# Shaping a minibinder against glutaredoxin 2

The binder covers a patch of loops and helical segments on glutaredoxin 2 from Cyanobacteriota. On one side, a phenylalanine sits beside a glutamate. On the other, leucines and prolines mingle with arginines.

Target sequence: MRLVLYSKEGCHLCEGLAEKLQQVRSLPIELEIRDISLNPQWFAAYQFEVPVLCRLDGDGRETPLPRLAPRASLSQVESLLERFNDRA

Starting design, an 89-residue minibinder: GLSSMEKFGLAAVKAIDQMEDEDERIMGYMSVARDMHRKGEPVPAALAARHDRALEVAPGAANPTDEEEQRFLAKPEFMAKVRELLANQ

All structures and outcomes here are computed predictions, untested by experiment. Each variant is built from the running best and compared with it. Swapped residues always belong to the binder, and the partners they touch belong to the target.

## A33->E and N63->L

A33, in helix 2, rests against target F48, while loop residue N63 touches L13 and P51 and hydrogen-bonds to R67. What do glutamate and leucine do here?

The pair is predicted to impair binding severely, and no reliable binding arrangement emerges. Glutamate may crowd F48, and leucine's side chain cannot hydrogen-bond.

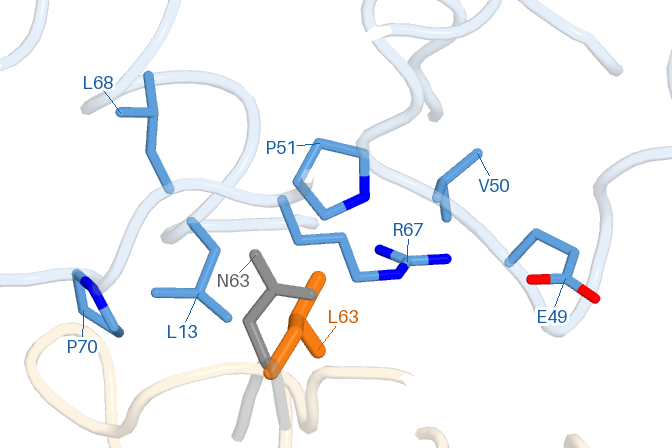
N63->L overlaid on the earlier pose, with the old side chain gray, the new one orange and target residues, including L13, P51 and R67, blue. Only one of the repeated predictions is pictured each time, with dashes for its possible hydrogen bonds; some don't hold up in repeat predictions, and the text doesn't count them.

## H37->I and V43->F

H37 in helix 2 and V43 in a loop both contact target F48, and H37 hydrogen-bonds to the backbone of A44 and A45. How do greasier replacements fare?

This variant is expected to be a much weaker binder, and its placement is uncertain. Isoleucine cannot supply those hydrogen bonds, and phenylalanine may overfill the space around F48.

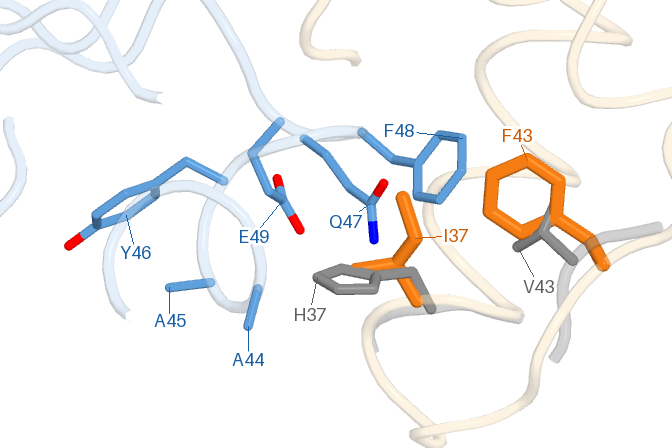
H37->I and V43->F overlaid on the earlier pose, near target A44, A45 and F48.

## G60->N and E69->I

Loop residue G60 only grazes target P70, and E69 in helix 4 has no lasting partner. What follows from swapping both?

The result is a large predicted gain, and this becomes the running best. N60 lies against target R71, I69 makes no steady contact, and binder N63 loses its packing with P51. The R71 contact is a plausible cause, though neither swap is tested alone.

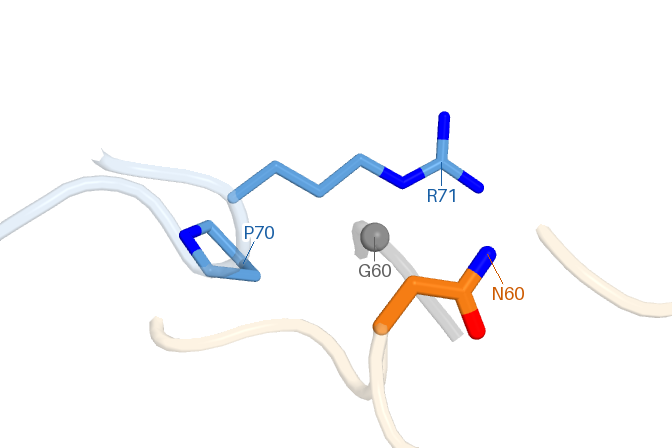
G60->N beside target P70 and R71.

## R34->Y and R38->Y

Both helix 2 arginines form salt bridges with target E49 but sit near the like-charged R67. R34 also hydrogen-bonds to the backbone of F48 and E49. How do tyrosines compare?

They underperform badly in silico, leaving no dependable pose. Losing the salt bridges probably outweighs any relief from repulsion.

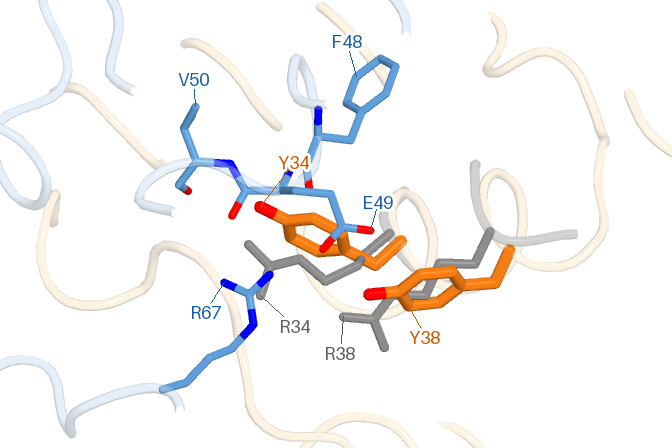
R34->Y and R38->Y overlaid on the earlier pose, near target F48, E49 and R67.

## N60->M and N63->Y

N60 touches target R71, while N63 meets L13 and hydrogen-bonds to R67. What happens with larger, less polar side chains in this loop?

The predicted effect is strongly negative. M60 settles on L13 and P70, and Y63 on L13 and P51, but the R71 contact and R67 hydrogen bond disappear. Binder R34 gains packing with F48 yet loses its E49 salt bridge, and binder D52 loses its bridge to K8. Nonpolar contact apparently cannot repay these losses.

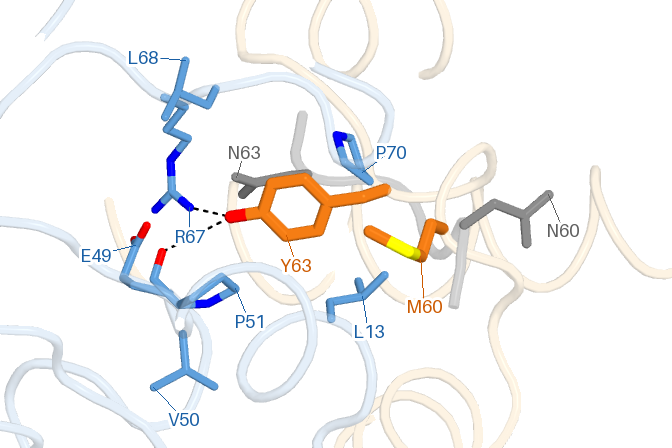
N60->M and N63->Y among target L13, P51, R67 and P70.

## E56->L and N63->P

E56, in helix 3, makes a backbone hydrogen bond to target H12, and N63 engages L13 and R67. Where do leucine and proline lead?

They bring a large predicted loss, with no trustworthy pose. Proline removes the side-chain amide and may distort the loop.

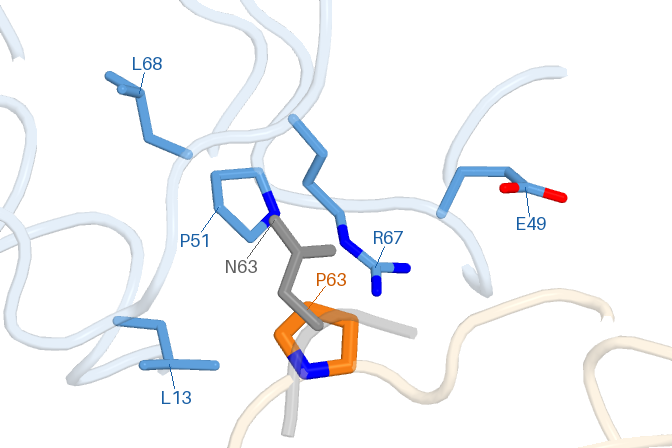
N63->P near target L13, P51 and R67.

## H37->I and E56->A

H37 now bonds to the backbone of target A45 and touches F48 and E49, while E56's backbone bonds to H12. How does this pairing do?

It is predicted to impair binding greatly, and the binder finds no convincing position. Both variants containing I37 fare poorly, which suggests that the histidine matters.

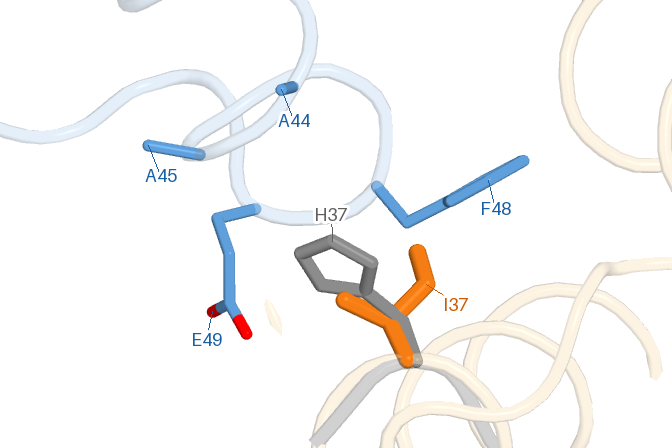
H37->I overlaid on the earlier pose, near target A45, F48 and E49.

## I26->A and A58->P

I26, in helix 2, has no stable target contact, and loop residue A58 brushes H12. Does changing them matter?

Predicted binding is essentially unchanged, so neither swap is kept. P58 leans on H12, A26 remains unengaged, and binder H37 regains its bond to the A44 backbone. The contacts do not explain why no benefit follows.

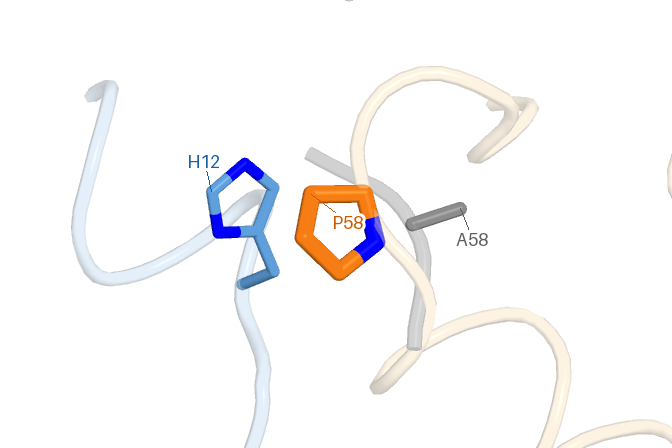
A58->P beside target H12.

## V57->A and A61->P

V57, in helix 3, skims target H12, and loop residue A61 lightly touches L13 and P70. What do alanine and proline bring?

They are predicted to improve binding, and both join the running best. A57 has no steady partner, while P61 sits against L13. Proline may stiffen the loop against this nonpolar spot, but the credit cannot be divided between the swaps.

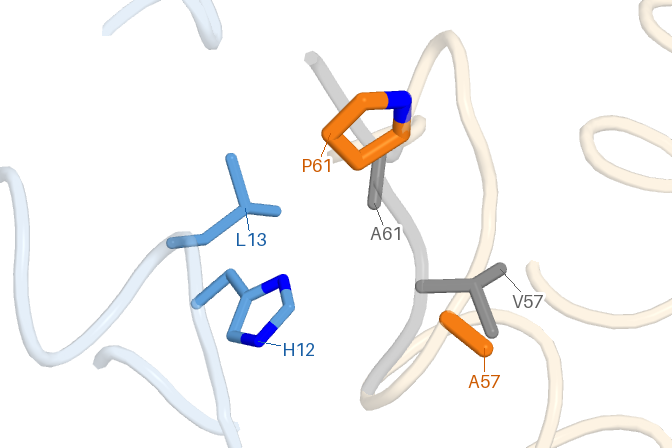
V57->A and A61->P near target H12 and L13.

## P61->S and N63->S

P61 contacts target L13. N63 now touches L13 and P70 and hydrogen-bonds to R67 and the L68 backbone. What if both become serine?

A much weaker binder is expected. Both serines make only glancing contacts, probably because they are too small to fill the space or reach asparagine's partners.

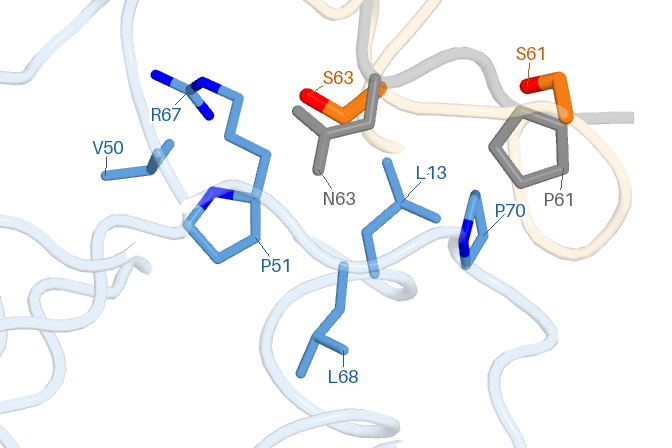
P61->S and N63->S near target L13, R67, L68 and P70.

## D52->G and E56->M

In helix 3, D52 forms a salt bridge with target K8, while E56 touches G10 and bonds through its backbone to H12. What does removing both charges do?

The variant performs about the same in silico and is not carried forward. M56 still touches G10, but the K8 and H12 links are gone, suggesting that they contribute little.

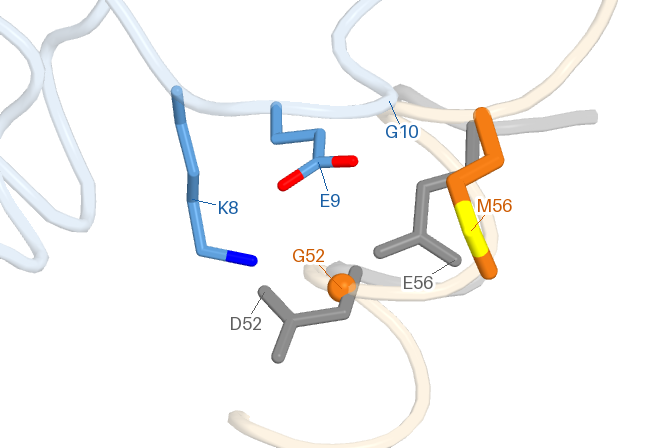
D52->G and E56->M beside target K8, E9 and G10.

## A33->L and P61->Y

A33 lies against target F48, and P61 against L13. How does extra bulk play out at these nonpolar contacts?

The predicted loss is large, and no clear pose remains. Either side chain may be too big, and tyrosine also gives up proline's rigidity.

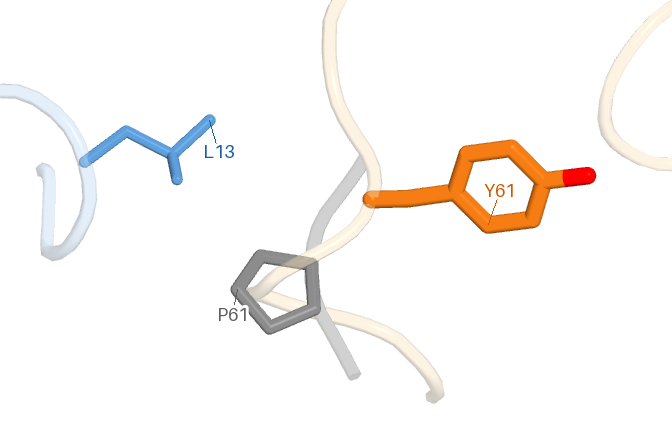
P61->Y beside target L13.

## E56->H and N63->F

E56 meets target G10 and H12, while N63 touches L13 and P70 and bonds to R67 and L68. What comes of placing rings at both positions?

The variant strongly underperforms in silico. H56 preserves the old contacts, and F63 presses against L13, P51, R67 and P70 without hydrogen bonding. The missing bonds are the likelier cause.

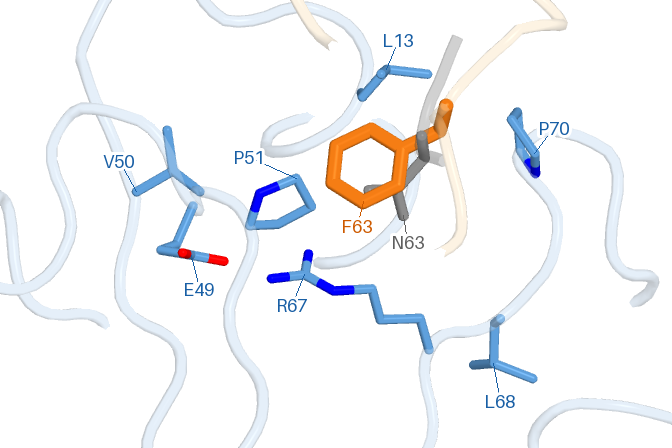
N63->F among target L13, P51, R67 and P70.

## R38->E and N63->Y

R38 pairs with target E49 close to R67, one of N63's hydrogen-bond partners. How does a charge reversal combine with tyrosine?

The predicted effect is sharply negative, with the docking left unresolved. E38 probably repels E49, and Y63 lacks asparagine's compact amide.

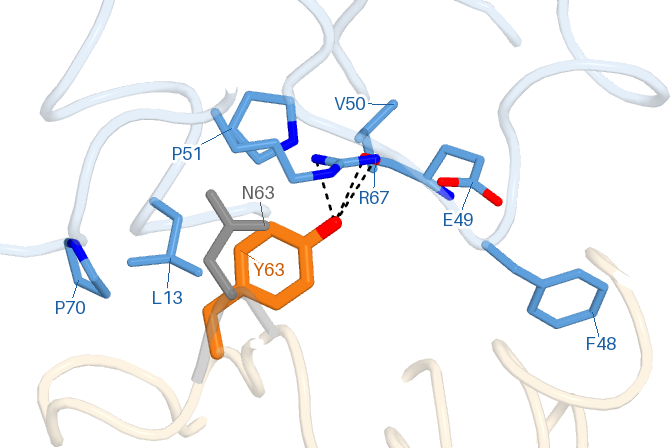
N63->Y near target L13, E49, R67 and P70.

## A48->Y and N63->E

Binder A48, in helix 3, touches target F48, and N63 bonds to R67 and the L68 backbone. What do a ring and an acid offer these partners?

They yield a large predicted loss and no credible pose. Tyrosine may crowd F48. Glutamate could attract R67, but its charged side chain cannot donate a hydrogen bond to a backbone.

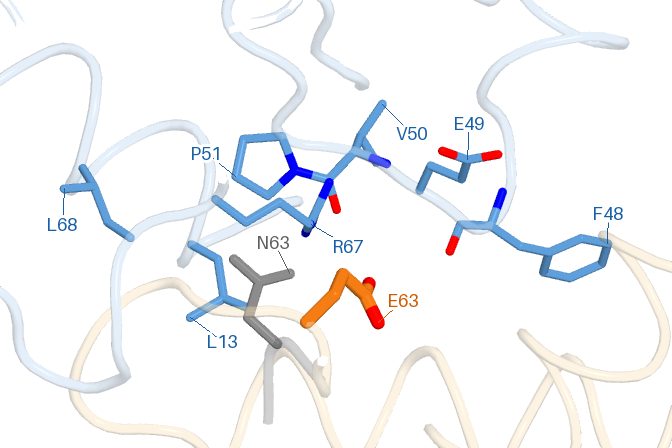
N63->E near target L13, E49, R67 and L68.

## R34->M and R38->Q

Both arginines pair with target E49, and R34 also bonds to the F48 backbone. How do flexible, neutral side chains compare?

This variant is expected to be a far weaker binder, with no settled position on the target. As with the tyrosines, losing positive charge beside E49 is a likely reason.

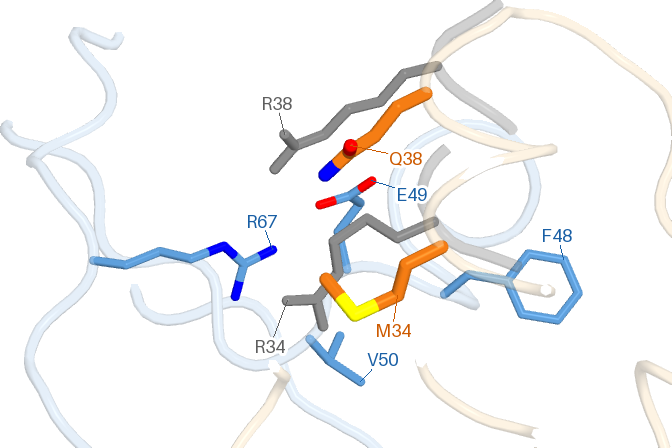
R34->M and R38->Q near target F48, E49 and R67.

## R34->E and A62->L

R34 bridges to target E49 near R67, while loop residue A62 just reaches L13 and P70. What is the effect of glutamate and leucine?

They are predicted to impair binding heavily, and the pose becomes uncertain. Repulsion between binder E34 and target E49 may be responsible, although L62 could also crowd the loop.

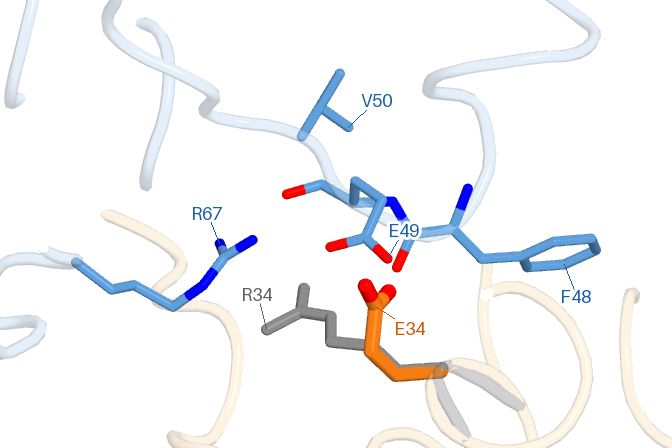
R34->E overlaid on the earlier pose, near target F48, E49 and R67.

## The design with V57->A, G60->N, A61->P and E69->I

The overall best carries these four swaps. It far outperforms the start in silico, and its interface is predicted with confidence.

Its sequence: GLSSMEKFGLAAVKAIDQMEDEDERIMGYMSVARDMHRKGEPVPAALAARHDRALEAAPNPANPTDEEIQRFLAKPEFMAKVRELLANQ

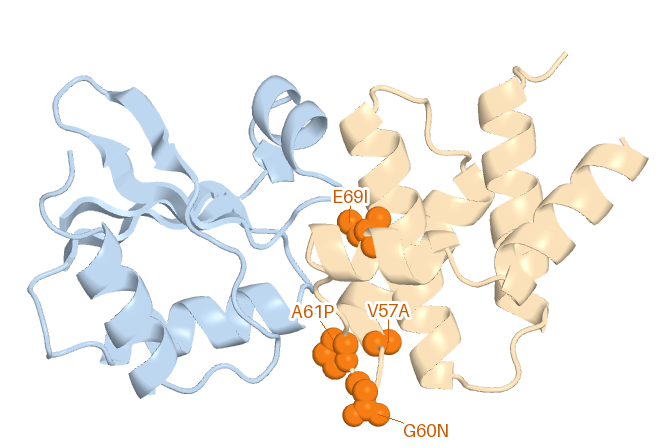
The whole final complex, with the target pale blue, the binder pale orange and side chains that differ from the start as orange spheres.

## What this target wants

The predictions favor a close fit around target F48, formed by binder A33, H37, V43, A48 and H51. They favor keeping 33, 43 and 48 small and nonpolar, with histidine at 37 bonding to the target backbone. Arginines at binder 34 and 38 are preferred for pairing with target E49, despite nearby R67.

In the binder's loop, the favored set is N60 hydrogen-bonding to target R71, P61 resting on L13, and N63 bonding to R67 and the L68 backbone. The acids at binder 52 and 56 appear more dispensable.

Because every swap comes with a partner, these preferences are inferences. Together, the predictions argue against adding bulk around target F48, removing positive charge beside target E49, or trading binder N63's hydrogen bonds for nonpolar contact.